How does a binder grip a surface where greasy side chains lie among charged groups and exposed loop backbone? It must cover the nonpolar parts without stripping water from polar groups that it leaves unpartnered. That is the problem at this site on bile acid 7-dehydroxylase 1/3 from Eubacteriales, and the binder is a 125-residue nanobody.

Target sequence, possibly one domain of the protein: MTKSLARELGRSGIRVNAVAPGVTRTDMVAALPAEIVERISAPIPLGRIGEPEEVANVFLFLASDLSSYVTGTVISVDGAAQT

Starting binder: QVQLVETGGGLVQAGGSLRLSCAASGRTFGINFMAWFRQAPGTEREFVALITRRGTPFYADSVKGRFVISRDNDKNMAYLQMNSLKSEDTAIYYCGALRFRYDSSGRPSDLPDYWGQGTQVTVSS

Predicted starting complex, target first:
Amino acid sequence: MTKSLARELGRSGIRVNAVAPGVTRTDMVAALPAEIVERISAPIPLGRIGEPEEVANVFLFLASDLSSYVTGTVISVDGAAQT
Amino acid sequence: QVQLVETGGGLVQAGGSLRLSCAASGRTFGINFMAWFRQAPGTEREFVALITRRGTPFYADSVKGRFVISRDNDKNMAYLQMNSLKSEDTAIYYCGALRFRYDSSGRPSDLPDYWGQGTQVTVSS
């Protein structure tokens, strides 16, 4: 989906990307007991859940001119969890 | 967006059983964790159980051994089998869901954290 749309819209100067976050400290995750959070973090190679700011920083990068040649990609922000 | 609807609540005698269902609809691809929380009058919402997309369950100590969480990914359903119910289990039970995919227009406030409206479980002695 992302790559196909990026190819169609690229001639119009429109970039199309997506972000695939991993386990992130949302309101639901924040309501979990700390020991449950530790257990769901165990299979994450970076050893922790992500923060919303860490995901937001990738969105900011993709929205800015720093990524002006980036289109058609999905960026995983998941601590290499692949869950 | 995702909508969550809980069913299966009701009145039951202590020692009895109920099975709650949570149906997810809308843009449901990428749902990972599904969870149950509960809230009794005058208390804060508390964690009950969580299940990962791969089916790994986690439980609060207060329900471990009595409750079983499960899910059907093809139907976007989560279930909570509640056995050996106690009066302390009386509460409104809420289903929650966490997704893992955003488009490039997502903002921190757009992180997918979805809650149902709740279903009442009342355990009489």

Every structure and outcome here is computed, and none is measured in an experiment. Numbering runs sequentially along each chain, without an antibody scheme. Residues belong to the binder unless marked as the target's, and CDR1, CDR2 and CDR3 are its variable loops. Each variant is made from the running best, initially the starting binder, and compared with it.

Q: The starting binder has no reliable placement on the target, so its contacts are unknown. Hypothetically, would F58→W/G96→Y, in CDR2 and CDR3, make it worse at binding or better?

A: Worse, by prediction. Both swaps add aromatic bulk, but the variant also lacks a settled placement, so contacts cannot explain the loss.

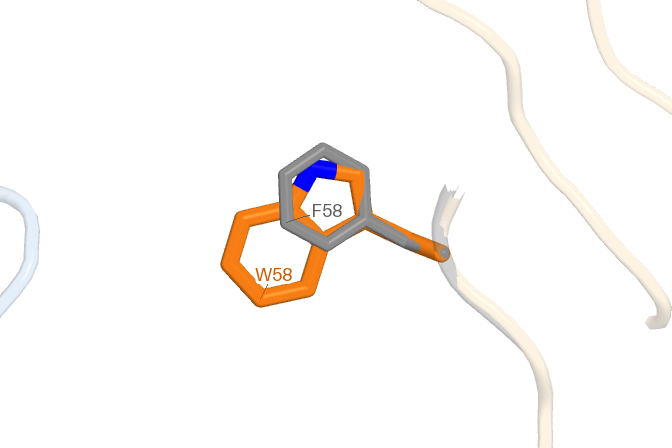
F58→W, with the old binder laid onto the new pose: the old side chain is gray and the new one orange, while target residues, blue in close-ups, are too distant to draw. The close-ups each come from a single predicted structure, whose polar contacts are dashed; only those that persist from model to model count as bonds in the text.

Q: L98 and P108 in CDR3 have no assignable partners. May I ask whether L98→F/P108→Y is bad news for binding?

A: Yes, the prediction is bad news. Two rings arrive and proline's backbone restraint goes, but no dependable complex shows which change matters.

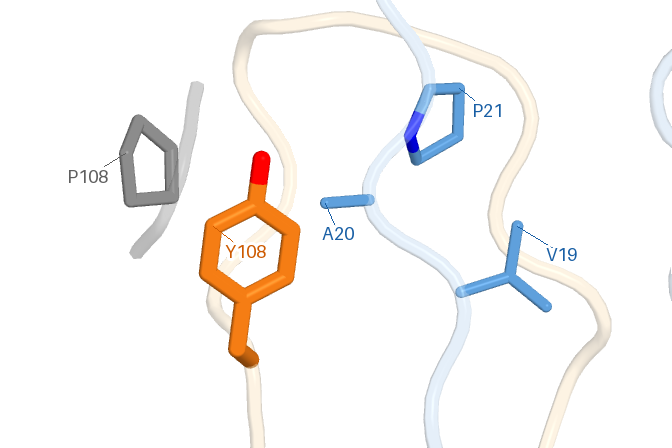
P108→Y near target V19, A20 and P21, with the old binder laid onto the new pose.

Q: How would D113→I, replacing a CDR3 acid of unknown contacts with a branched hydrocarbon, change the interaction?

A: It is predicted to weaken it. Placement remains uncertain, though this lone swap suggests that aspartate offers something isoleucine lacks.

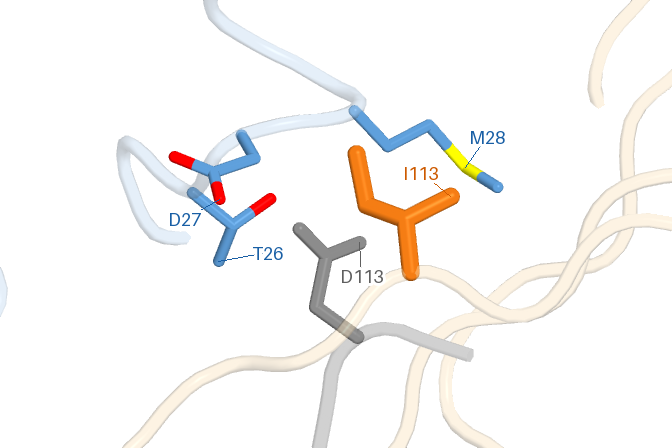
D113→I with target T26, D27 and M28.

Q: R101 in CDR3 has no established partner. Is R101→I likely to make the binder stickier?

A: No, it is expected to be less sticky. Trading a positive charge for a nonpolar group yields no trustworthy pose, and the cause stays open.

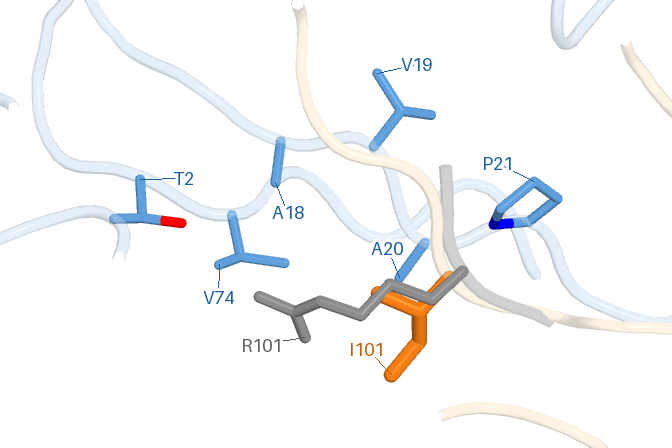
R101→I with target T2, A18, V19, A20, P21 and V74.

Q: The CDR3 rings F100 and Y102 cannot be located against the target. Is predicted binding lower or higher after F100→Y/Y102→A?

A: Neither; essentially the same. One ring gains a hydroxyl and the other disappears, with docking still unresolved. The swaps are not kept.

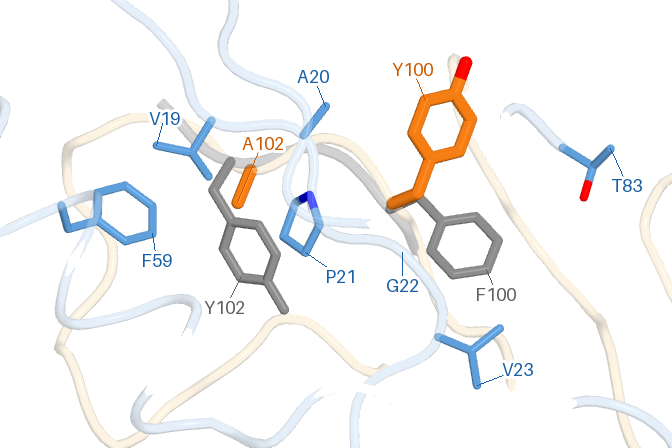
F100→Y/Y102→A with target V19 through V23, F59 and T83.

Q: R101 and D103 are opposite charges in CDR3, with undetermined contacts. In which direction does R101→Y/D103→T shift affinity?

A: Neither direction; computed affinity is about unchanged. Two neutral, hydroxyl-bearing side chains leave the placement unsettled, and the starting binder remains the running best.

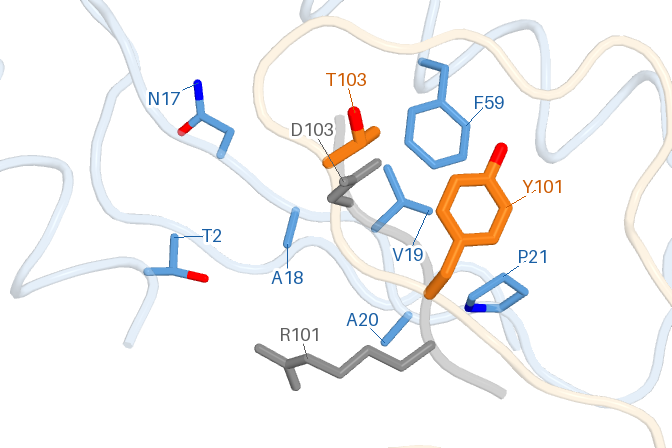
R101→Y/D103→T with target T2, N17 through P21, and F59.

Q: Neither F33 in CDR1 nor D110 in CDR3 has a known partner. Would F33→M/D110→R make the binder worse at binding or better?

A: Far better, in the prediction. A credible complex appears, with M33 against target V23, M28 and I40, while R110 makes no lasting contact. Flexible methionine may fit this nonpolar patch better than a rigid ring, but the charge reversal could also contribute. Both swaps enter the running best.

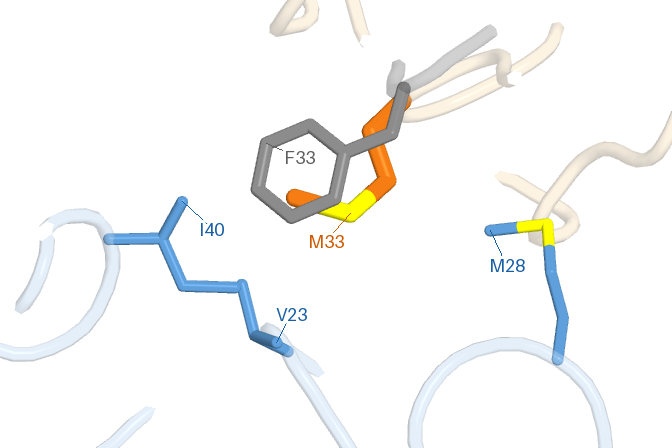
F33→M with target V23, M28 and I40.

Q: M33 rests against target V23, M28 and I40, and R53 in CDR2 grazes target T83. Might M33→P/R53→G be bad news for binding?

A: Yes, very bad news for predicted binding, and the pose becomes unreliable. Proline removes methionine's reach and constrains the backbone, whereas glycine loosens CDR2. Either could be responsible.

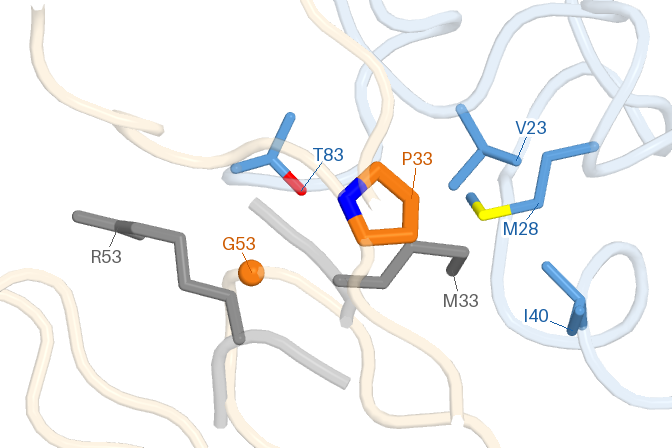
M33→P/R53→G with target V23, M28, I40 and T83.

Q: P112 in CDR3 makes no consistent contact with the target. How would P112→S change the interaction?

A: It is predicted to strengthen it. S112 has no regular partner either, but the binder shifts. N32 gains a hydrogen bond to the backbone of target P21, and T56 meets target T83. M33 exchanges target V23 and I40 for target V29, and F37 leaves target A31. Releasing proline's restraint may let the loops settle differently. S112 is carried forward.

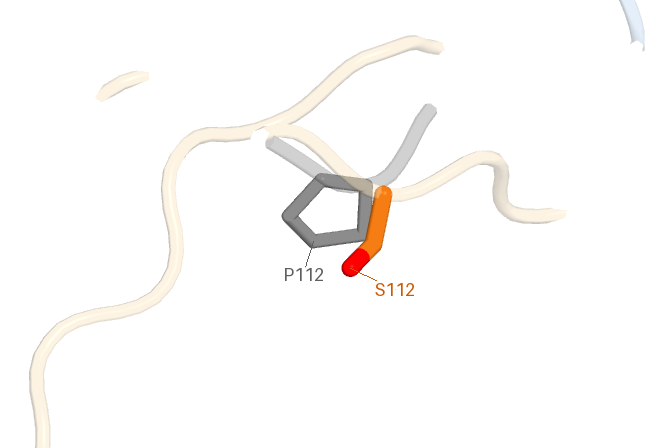
P112→S, with no target residue near enough to draw.

Q: R53 now brushes target A20 and P21, and P108 lies against target F59. Is R53→I/P108→L likely to make the binder stickier?

A: No, it is modelled as far less sticky, with no dependable placement. Proline may shape CDR3 while offering a compact face to the aromatic ring, but the loss of arginine clouds that inference.

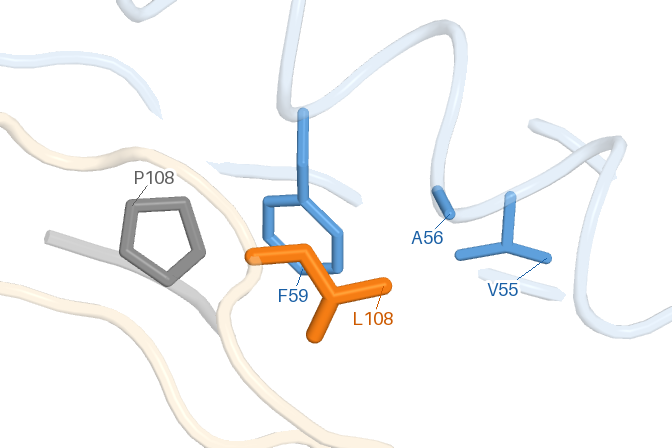
P108→L with target V55, A56 and F59, the variant laid onto the earlier pose.

Q: N32 in CDR1 hydrogen-bonds to the backbone of target P21, and L98 touches target T26 and M28. Is binding lower or higher after N32→L/L98→G?

A: Much lower, as computed. The new leucine touches target P21 but cannot make the side-chain hydrogen bond, and G98 hardly reaches its partners. A35 replaces M33 against target M28, and F37 replaces L50 against target L32. The lost bond and the lost bulk are both plausible costs.

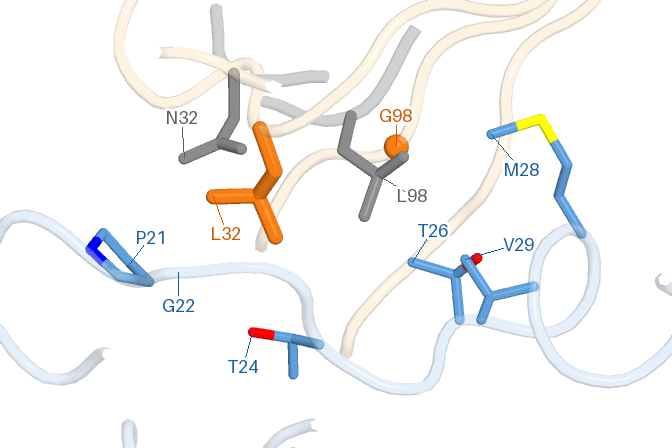
N32→L/L98→G with target P21, G22, T24, T26, M28 and V29.

Q: Y59 in CDR2 hydrogen-bonds through its backbone to target R39, while S109 in CDR3 has no regular partner. Which way does Y59→Q/S109→V shift affinity?

A: Upward; predicted affinity rises greatly. Q59 keeps the backbone bond, and V109 lightly meets target A56 and F59. T52 gains a hydrogen bond to the backbone of target T83 and L98 reaches target V29, while M33 leaves target M28 and L111 leaves target T26. The benefit may come from this wider adjustment, and neither swap can claim it alone. Both join the running best.

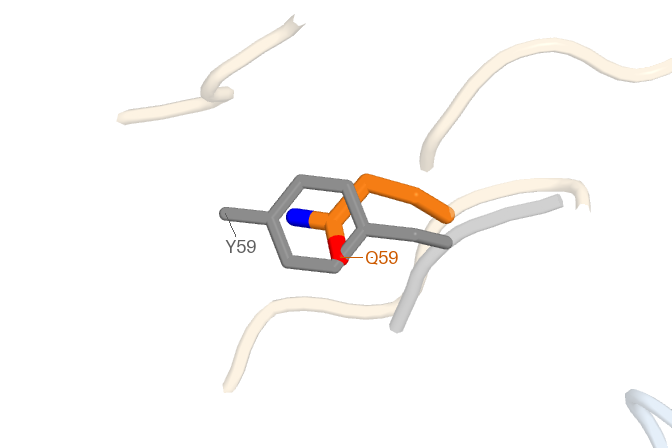
Y59→Q, with no target residue close enough to show.

Q: L98 now nestles against target T26, M28 and V29. Hypothetically, would L98→S make binding worse or better?

A: Worse, by prediction. S98 touches and hydrogen-bonds to target T26 but gives up the two nonpolar partners. Among other adjustments, the N32 bond moves to the backbone of target G22, and L50 loses target I40. The new hydrogen bond apparently fails to repay the loss of leucine's hydrophobic fit.

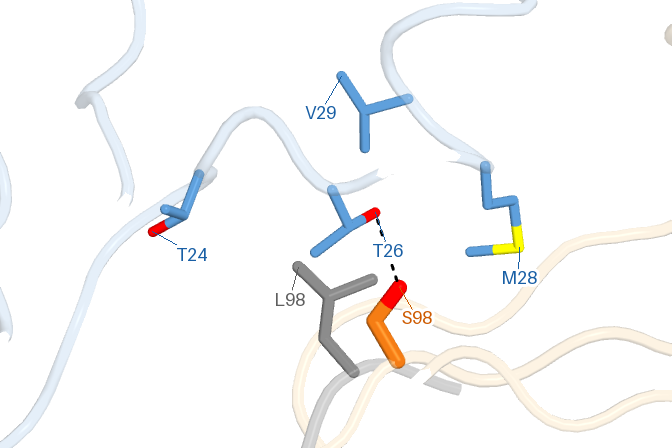
L98→S with target T24, T26, M28 and V29.

Q: F100 sits against target P21 and F59. May I ask whether F100→L is bad news for binding?

A: No, the prediction is neither good nor bad. L100 keeps both partners and adds target V19, which P108 also reaches, while L111 regains target T26. An aromatic ring seems dispensable if a nonpolar group of suitable size replaces it. The running best retains F100.

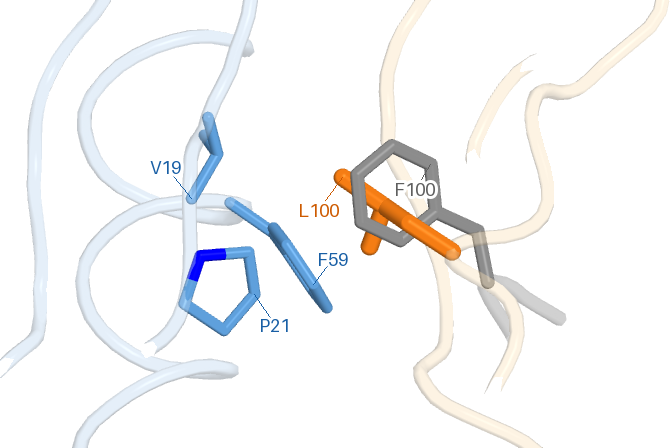
F100→L with target V19, P21 and F59.

Q: R54 in CDR2 lies along target Q82 and T83, and L111 in CDR3 meets target P21 and T24. How would R54→S/L111→H change the interaction?

A: It is expected to weaken it greatly, and the binder can no longer be placed reliably. Serine lacks arginine's reach, and histidine puts a polar ring where leucine fitted. Their separate costs are unknown.

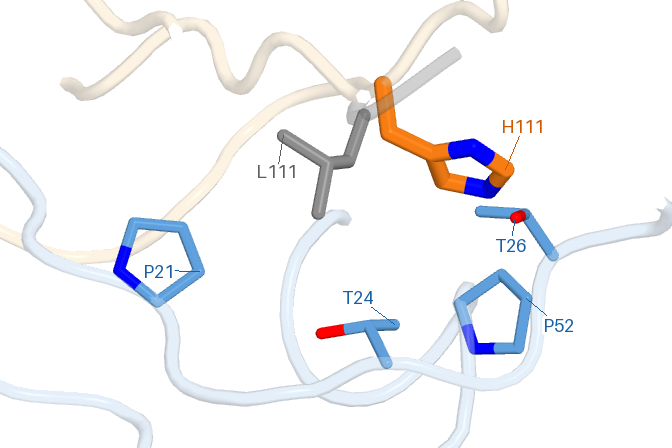
L111→H with target P21, T24, T26 and P52, the variant laid onto the earlier pose.

Q: G96 just reaches target M28, and L98 covers target T26, M28 and V29. Is G96→I/L98→V likely to make the binder stickier?

A: No, far less sticky by prediction, with no convincing pose. Isoleucine may crowd the space that glycine leaves for target M28, and valine may fall short of leucine's partners.

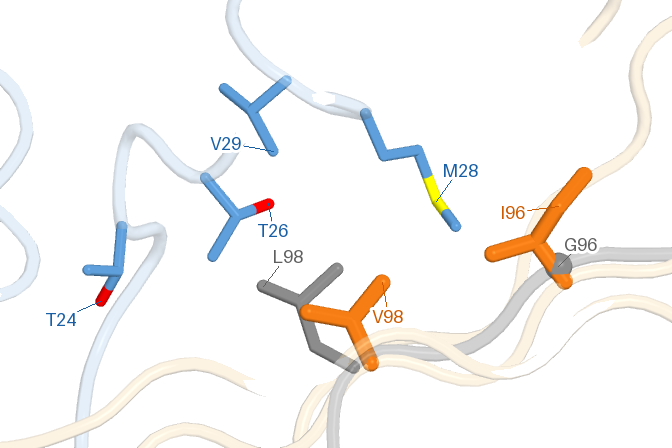
G96→I/L98→V with target T24, T26, M28 and V29, the variant laid onto the earlier pose.

Q: R54 contacts target Q82 and T83, and F58 leans on target R39 and I40. Is binding lower or higher after R54→K/F58→L?

A: Far lower, as modelled. The binder shifts, K54 finds no stable partner, and L58 meets target I36 and R39. F37 and L50 gain nonpolar contacts, but N32 and T52 lose their hydrogen bonds and M33 leaves target V29. The swaps preserve charge and hydrophobic character, so shape probably matters at one or both positions.

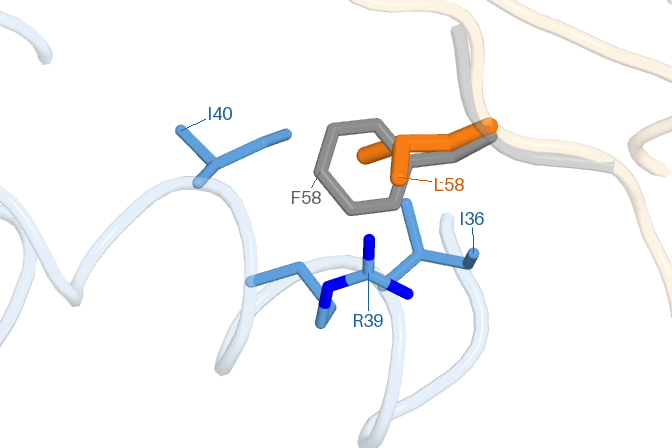
F58→L with target I36, R39 and I40, the old binder laid onto the new pose.

Q: T56 in CDR2 touches target T83, and P108 touches target F59. In which direction does T56→S/P108→L shift affinity?

A: Downward; computed affinity drops sharply. Both positions keep their partners, L108 adds target V55, and M33 regains target M28. However, T52 loses its hydrogen bond and L98 leaves target M28 and V29. Every variant replacing P108 fares worse, suggesting a structural role, though each carries a second swap.

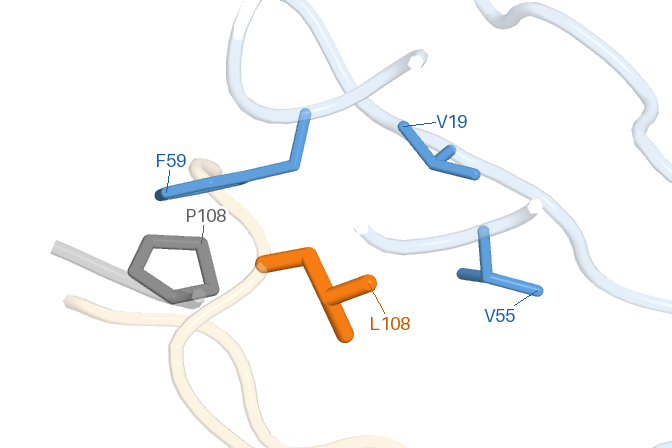
P108→L with target V19, V55 and F59.

Q: F100 has target P21 and F59 as its partners. Would F100→W make the binder worse at binding or better?

A: Far worse, in the prediction. W100 keeps target P21 but trades target F59 for target V55, and T52 loses its bond to target T83. Since leucine is tolerated, as is tyrosine in an earlier paired swap of uncertain pose, the larger double ring probably fits poorly and disturbs the binder's seating.

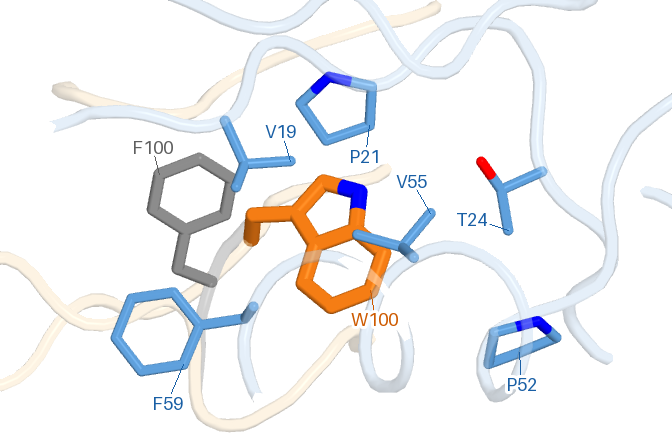
F100→W with target V19, P21, T24, P52, V55 and F59.

The overall best design carries F33→M/Y59→Q/S109→V/D110→R/P112→S. It has a confidently modelled interface and is predicted to bind far better than the starting binder.

Its sequence: QVQLVETGGGLVQAGGSLRLSCAASGRTFGINMMAWFRQAPGTEREFVALITRRGTPFQADSVKGRFVISRDNDKNMAYLQMNSLKSEDTAIYYCGALRFRYDSSGRPVRLSDYWGQGTQVTVSS

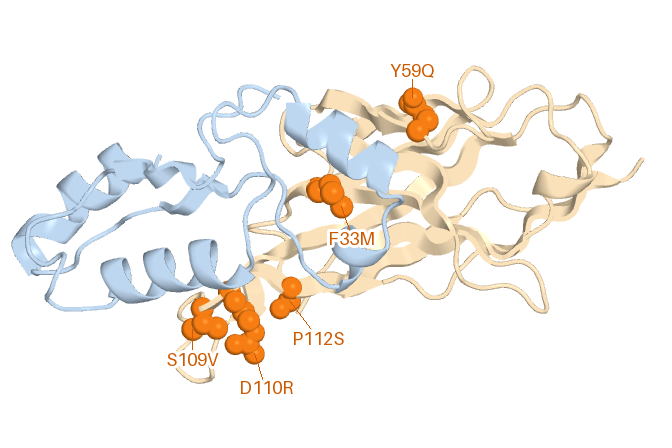
The whole final complex, target pale blue and binder pale orange, with side chains that differ from the start as orange spheres.

The predictions favor a broad, closely fitted nonpolar face. Target M28 is surrounded by L98 and framework F37 and W115, while M33 and L98 cover target V29. F47, L50 and F58 line the target stretch from L32 to I40. F100 and P108 meet target F59, and F100 and L111 meet target P21. Single swaps give the clearest guidance: leucine over serine at 98, phenylalanine or leucine at 100, and serine over proline at 112, although that position has no lasting contact.

The favored design also supplies polar partners for the target's loops. N32 and T52 hydrogen-bond to the backbone of target P21 and T83 respectively, and D113 bonds to target T26 and the backbone of target D27 and M28, despite the nearby like charge. Target R39 receives a salt bridge from D61 and a backbone bond from Q59, while R54 lies along target Q82 and T83.

The predictions disfavor tryptophan at 100 and, in the starting binder, isoleucine at 101 or 113. Paired swaps warn, less decisively, against adding bulk at G96, replacing P108, or assuming that look-alike residues can stand in for R54 and F58. Above all, they favor side chains that fit their own patch while preserving the hydrogen bonds and nonpolar contacts elsewhere.